Recognition of COA8 by an antibody Fv

A lysine projects from a helix of human cytochrome c oxidase assembly factor 8 (COA8), offering both a positive tip and a hydrocarbon stem. In the starting antibody Fv, acidic and aromatic side chains from the heavy chain (HC) and light chain (LC) gather around it. All structures and effects on binding described here come from prediction, not laboratory measurement.

Target sequence: APERGAERRDTAPSGVSRFCPPRKSCHDWIGPPDKYSNLRPVHFYIPENESPLEQKLRKLRQETQEWNQQFWANQNLTFSKEKEEFIHSRLKTKGLGLRTESGQKATLNAEEMADFYKEFLSKNFQKHMYYNRDWYKRNFAITFFMGKVALERIWNKLKQKQKKRSN

Starting Fv: VH: EVQLVESGGGLVQPGRSLRLSCAASGFTFSAYGMNWVRQAPGKGLEWVSYISAQGGRTEYADSVQGRFTISRDNGKNSLYLQMNSLRAEDTALYFCAKDYEFRSWSFDYWGQGTMVTVSS VL: QSELTQPRSVSGSPGQSVTISCTGTSSNIEAFADVHWYQQHPGKAPKLLISDNSERPSGVPDRFSGSKSGNTASLTISGLQAEDEADYYCQSYDSSLDAHVFGTGTDVTVL

Predicted complex (target, then binder):
Amino acid sequence: APERGAERRDTAPSGVSRFCPPRKSCHDWIGPPDKYSNLRPVHFYIPENESPLEQKLRKLRQETQEWNQQFWANQNLTFSKEKEEFIHSRLKTKGLGLRTESGQKATLNAEEMADFYKEFLSKNFQKHMYYNRDWYKRNFAITFFMGKVALERIWNKLKQKQKKRSN
Amino acid sequence: EVQLVESGGGLVQPGRSLRLSCAASGFTFSAYGMNWVRQAPGKGLEWVSYISAQGGRTEYADSVQGRFTISRDNGKNSLYLQMNSLRAEDTALYFCAKDYEFRSWSFDYWGQGTMVTVSS
Amino acid sequence: QSELTQPRSVSGSPGQSVTISCTGTSSNIEAFADVHWYQQHPGKAPKLLISDNSERPSGVPDRFSGSKSGNTASLTISGLQAEDEADYYCQSYDSSLDAHVFGTGTDVTVL
């Protein structure tokens, strides 16, 4: 996925499953990796006097993060579950147990596992195409509103200068 | 073809509860935020509530805050509005409405509405 | 409750143009919030006519146009037709209410 052009953010320590952001932070900041999606959440700063455009941008960024985290959490769980089911099914067909003599989980060789990866990619190809389309649409919209907010701030500065000169 | 079909309206006494449903089809329901908008008889439109595409954000008009709860089930392509402590001023035709685009807070498809009457 | 002001009614003859104004406040249109427009025929659901001040969704005739200047948005219907007789609502976002707000509505009559 394309890299976001966002400003630098504070980052929470890795491995913390839950924490509270600093109360006095005036910046967005990044929390620890989510257990299921493995993505680091962004915790958004809410300024006291947000304009309608600023609120819209922040809410769009929040909702995009939610959407992205949910997609990858679901994909990671589905992948893990279907991988284990494939392995168990193939081991059963071969008459083999689920664990080795050492007690470790039995696995399939790389050639056998290639069948799983091929099947999984084929099964999920269309879902990932729609995800990529929607990811680009969301990031284009975010960039568009960043531009609108920047123009709003320039206009407000010009309005202040014009007011000073009117006398 | 995008379709939104509301149900669950009816006649109810003040102080009682009612649950509205909206069945969605013809679009990827889980990709869009959804809204409830109401229209009292002979009156204009009033936005009621919003829920984000994945349900993580909800918003309410001040007039219904604390009494109404919006929810969705993306597995069933369904939107819900739980309305508690109903008042006479909640009497209206209730529409479900789909967000137009990620970049727009306009509503491009609306259901035909379900009527809620809170009798006195 | 509505925070956007529209005229109660406007009228025009077939083929003429009519313009509907929508006036906001310092927490919505004046603060650069976008404006959207809806058409509602009697007994029907609203239909989106204009999004983001001036964009027409697919299927909306080009005789409908929108603009915004300062604290006022305008919907113009050129080449007025009988089927344009309906109620029209503007809509914007209000940052102080943290809510979508609709206009008071305008009844368009074709003479």

Numbering runs sequentially along each chain and follows no antibody scheme. The lysine is target K59, which shares its helix with target K56, E63 and E66. Each design is built on the baseline, the best design so far, and compared with it.

The LC D34N variant is predicted to bind far less tightly than the baseline. The aspartate, in CDR-L1, forms salt bridges with target K56 and K148. Asparagine has nearly the same shape but no charge, and with it the complex has no reliable predicted arrangement. The missing charge is the likely cause.

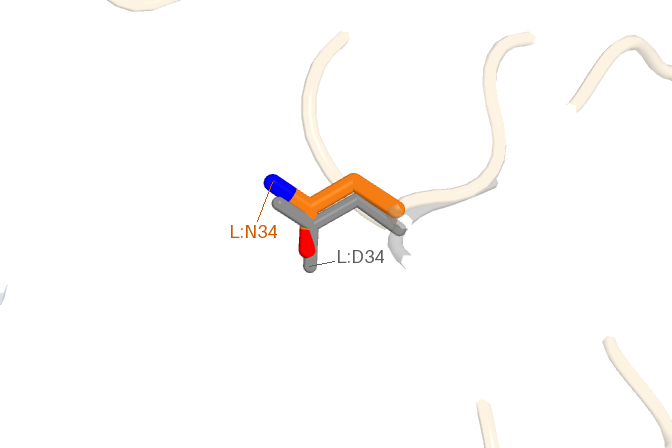
LC D34N with the old binder laid onto the new pose, the old side chain gray, the new one orange and target residues, in views that include them, blue. Each close-up shows one of several predicted models, with close polar atoms joined by dashes; only those that persist from model to model count as bonds in the text.

If LC D34F is made, the Fv is expected to bind far worse. An aromatic ring cannot replace the salt bridges, and again the Fv cannot be placed with certainty. A polar and a hydrophobic replacement thus fare alike, which suggests that the carboxylate matters. The aspartate stays.

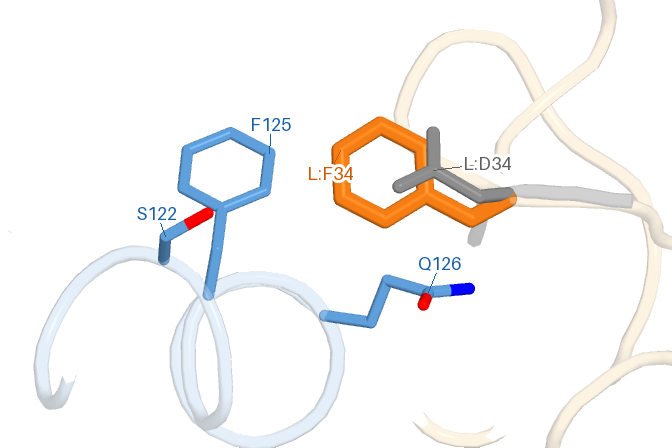
LC D34F with the old binder laid onto the new pose, showing target S122, F125 and Q126.

With HC R57Q, the modelled binding is looser than the baseline's. This CDR-H2 arginine lies against target K59 and forms a salt bridge with target E63, whereas glutamine only grazes target Q62, E63 and E66. The packing and ion pair apparently outweigh the cost of a positive charge near the lysine, and arginine is retained.

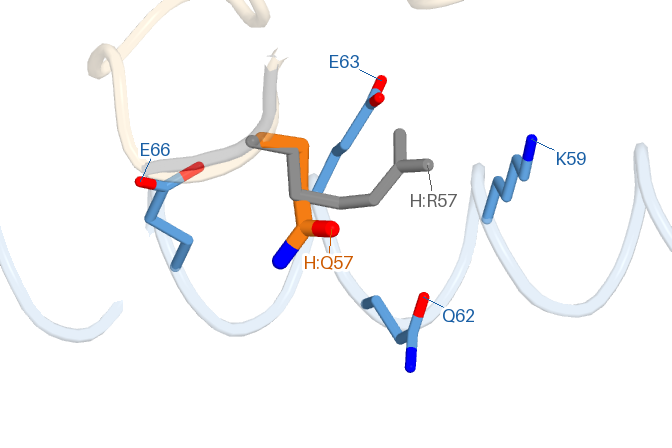
HC R57Q with target K59, Q62, E63 and E66.

Under HC R103A, predicted affinity holds about steady, and the baseline is unchanged. The arginine, in CDR-H3, hydrogen-bonds to target K56 through its backbone and rests on target F145. Alanine does both, so the long charged side chain seems to bring little net benefit.

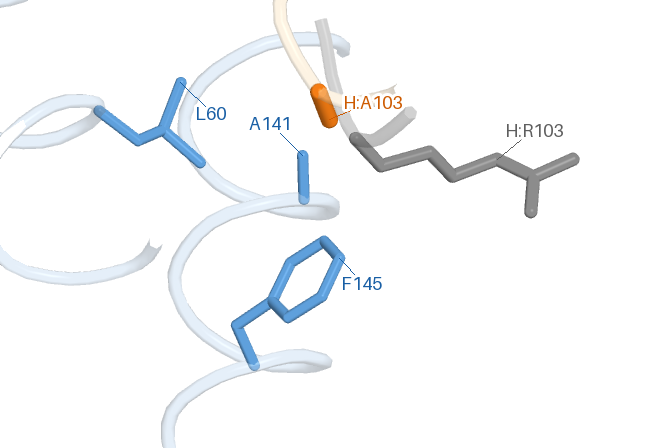
HC R103A with target L60, A141 and F145.

The HC R103G variant is predicted to bind more tightly and becomes the baseline. Glycine keeps the backbone bond to target K56 and gives up the packing on target F145, while neighbouring HC F102 gains contact with target D134. Since alanine brings no such improvement, the backbone freedom of glycine may help the loop settle.

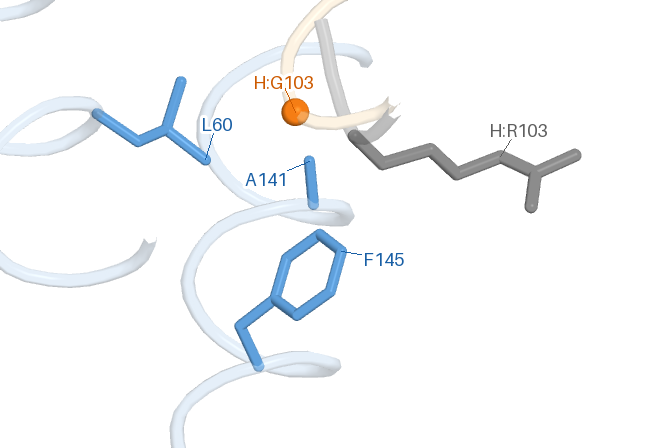
HC R103G with target L60, A141 and F145.

If HC W105Q/LC S95N is introduced, the Fv is expected to bind about equally well. In CDR-H3, tryptophan covers target K56 and K59, but glutamine covers only K56. In CDR-L3, serine bonds to target Q55 through its backbone; asparagine also bonds to Q55 and reaches the backbone of target E50. New polar contacts may offset lost packing. Neither substitution is carried forward.

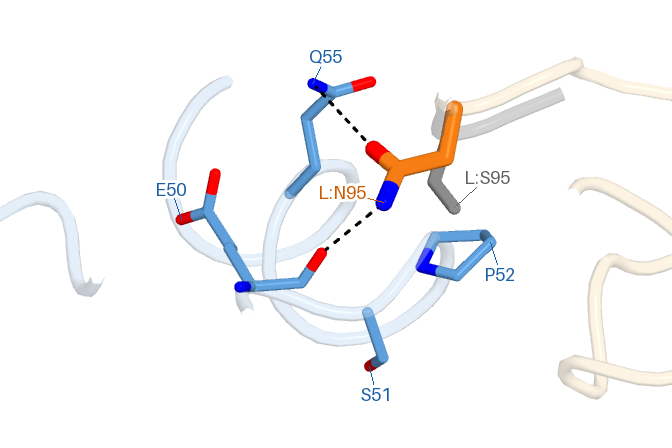
LC S95N with target E50, S51, P52 and Q55.

For HC F102I/LC F32S, the prediction is looser binding, and the pair is set aside. HC F102 spreads across target D134, K137 and R138, of which isoleucine retains only R138. LC F32 lies against target L53, E152 and W155, whereas serine merely brushes E152. Lost aromatic surface is a plausible cause, but the cost cannot be divided between the two rings.

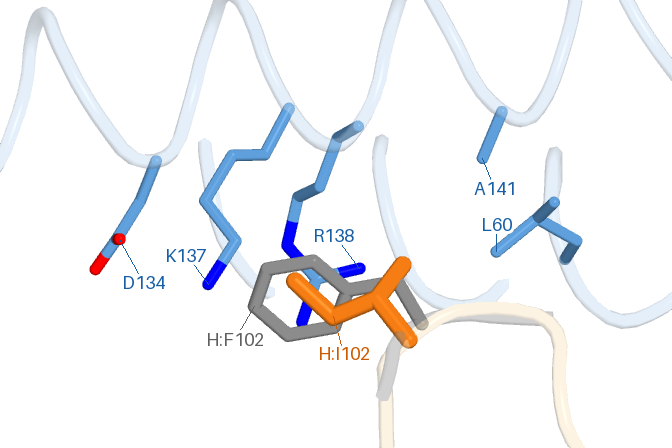
HC F102I with target L60, D134, K137, R138 and A141.

Under HC A31S/LC F32G, computed affinity goes up, and both substitutions enter the baseline. In CDR-H1, alanine scarcely reaches the target, but serine hydrogen-bonds to target D134 and, through its backbone, to target R138. Glycine at LC 32 makes no lasting contact. The LC ring is evidently dispensable in this combination, although the gain could come from either change.

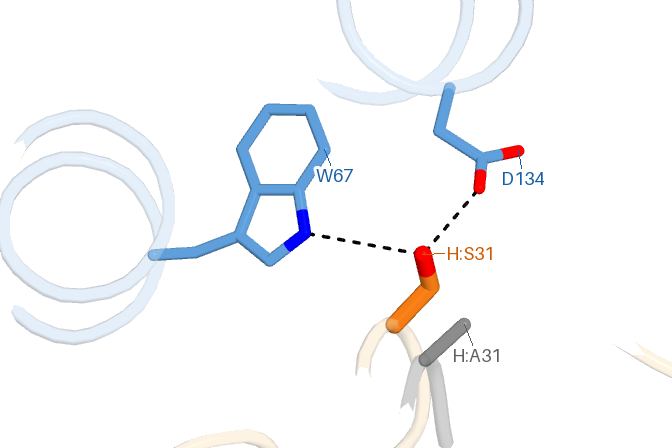
HC A31S with target W67 and D134.

The HC S31I/G56R variant is predicted to bind far less tightly and is not kept. Isoleucine removes the hydroxyl available to target D134, and arginine replaces a CDR-H2 glycine whose backbone bonds to target E66. No dependable model of the complex emerges, so there are no new contacts to show which change is responsible.

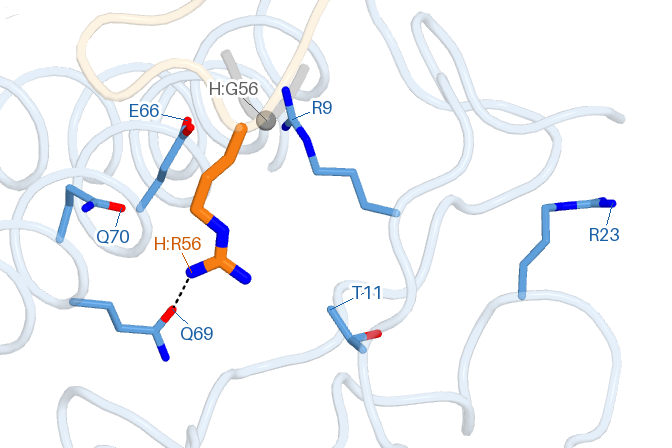
HC G56R with target R9, T11, R23, E66, Q69 and Q70.

If HC Y50H/Q54N is made, the Fv is expected to bind about as well, and the baseline stands. Both positions lie in CDR-H2. Histidine loses the hydrogen bond and packing that tyrosine makes with target E63. Glutamine rests on target E66, W67 and Q70, while the shorter asparagine hydrogen-bonds to Q70 and the backbone of E66. The loss and the gain may cancel.

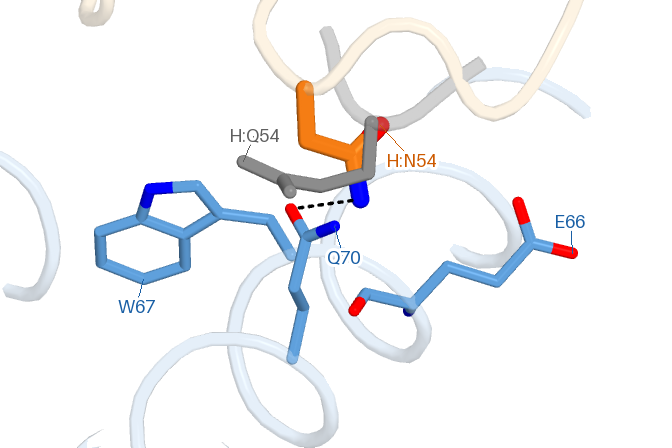
HC Q54N with target E66, W67 and Q70.

With HC Q54S/LC A33E, the modelled binding is tighter, and this design becomes the baseline. Serine stays against target E66 and Q70, leaves W67, and bonds to Q70 through its backbone. In CDR-L1, glutamate rests on target P52 as alanine does. The pose also shifts: framework HC N74 gains a hydrogen bond to target Q70, and LC D34 loses its bridge to target K148. The benefit may lie in this reseating and cannot be assigned to either substitution alone.

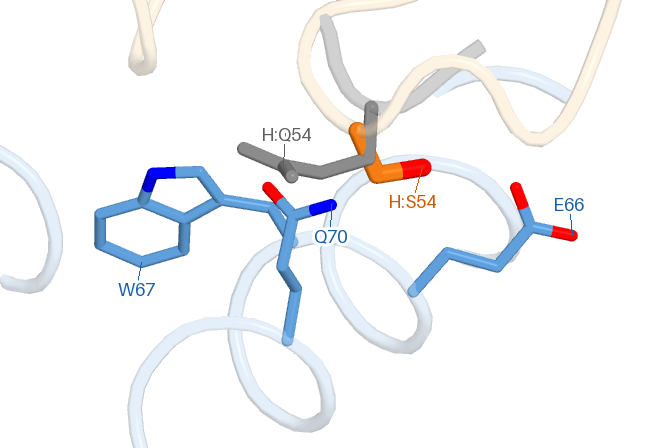
HC Q54S with target E66, W67 and Q70.

Under LC Y93Q, predicted affinity goes down, so tyrosine remains. In the baseline this CDR-L3 ring has only glancing contact with target Q55 and K59, and glutamine has similarly faint contact with target K56. HC W105 loses its packing on target Q55, yet salt bridges appear elsewhere. The contacts do not readily explain the decline.

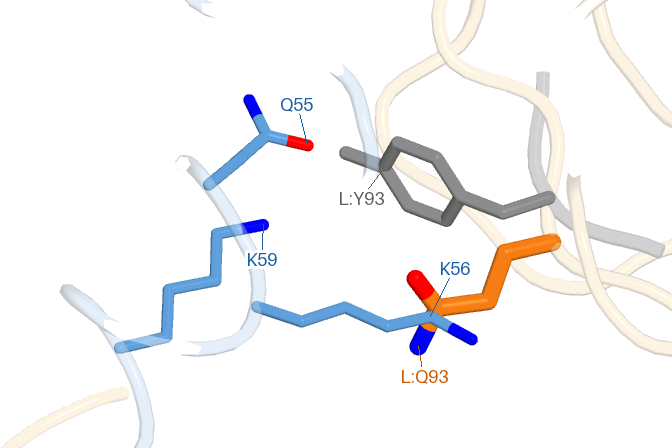
LC Y93Q with target Q55, K56 and K59.

The HC G103M variant is predicted to bind less tightly, and glycine is kept. Methionine lies against target K59, L60 and E63, where glycine hardly meets the surface. In CDR-H1, however, HC T28 loses its hydrogen bond to target R133 and HC S31 its backbone bond to target R138. The added side chain may gain local packing at the expense of the wider fit.

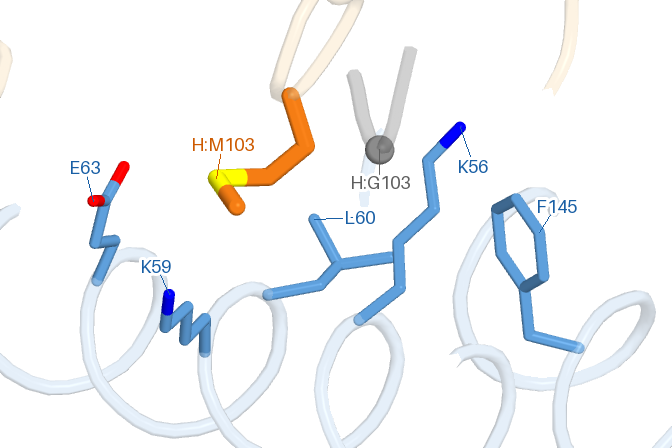
HC G103M with target K56, K59, L60, E63 and F145.

If HC Y50T/G56R is introduced, the Fv is expected to bind about equally well, and the pair is not adopted. Threonine loses the tyrosine's hold on target E63. Arginine, replacing a glycine that only skims target E66, lies along that residue and hydrogen-bonds to target Q69, perhaps in compensation. Its tolerance here casts suspicion on HC S31I in the earlier pair, although the backgrounds differ.

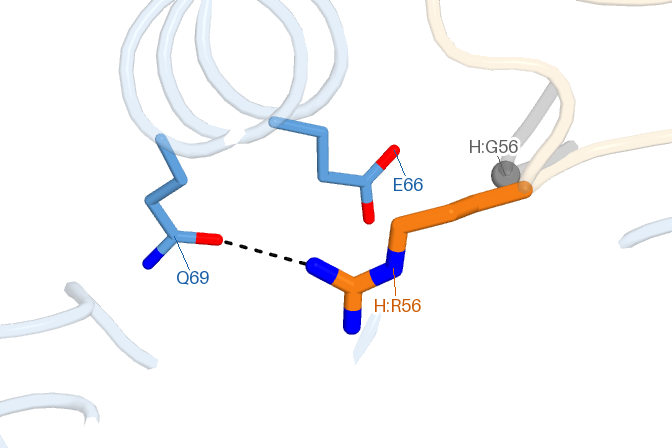
HC G56R with target E66 and Q69.

The best design overall carries HC A31S/Q54S/R103G and LC F32G/A33E. It is predicted to bind far better than the starting Fv, and its interface is modelled with confidence.

Its sequence: VH: EVQLVESGGGLVQPGRSLRLSCAASGFTFSSYGMNWVRQAPGKGLEWVSYISASGGRTEYADSVQGRFTISRDNGKNSLYLQMNSLRAEDTALYFCAKDYEFGSWSFDYWGQGTMVTVSS VL: QSELTQPRSVSGSPGQSVTISCTGTSSNIEAGEDVHWYQQHPGKAPKLLISDNSERPSGVPDRFSGSKSGNTASLTISGLQAEDEADYYCQSYDSSLDAHVFGTGTDVTVL

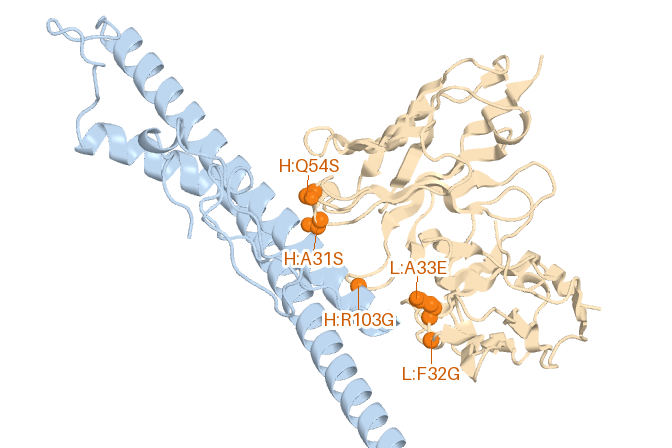
The whole final complex, with the target pale blue, the binder pale orange and side chains that differ from the start as orange spheres.

Against this site, the predictions favor a binder that complements the charged helices. The clearest preferences are aspartate at LC 34 to pair with target K56, arginine at HC 57 alongside target K59 and E63, glycine at HC 103 and, for less evident reasons, tyrosine at LC 93. HC E59 and LC D52 add salt bridges to target K59 and K56 respectively, though neither is varied.

On the weaker evidence of paired substitutions, the predictions also favor serine at HC 31 facing target D134, serine at HC 54 beside target Q70 and an aromatic ring at HC 102 over target K137 and R138, together with glycine at LC 32 and glutamate at LC 33. HC Y50 and HC W105 contact the target but are replaceable in the combinations tried. The changes to avoid are neutralizing LC 34, placing glutamine at HC 57 or LC 93, filling HC 103 with methionine, and the pairs HC S31I/G56R and HC F102I/LC F32S.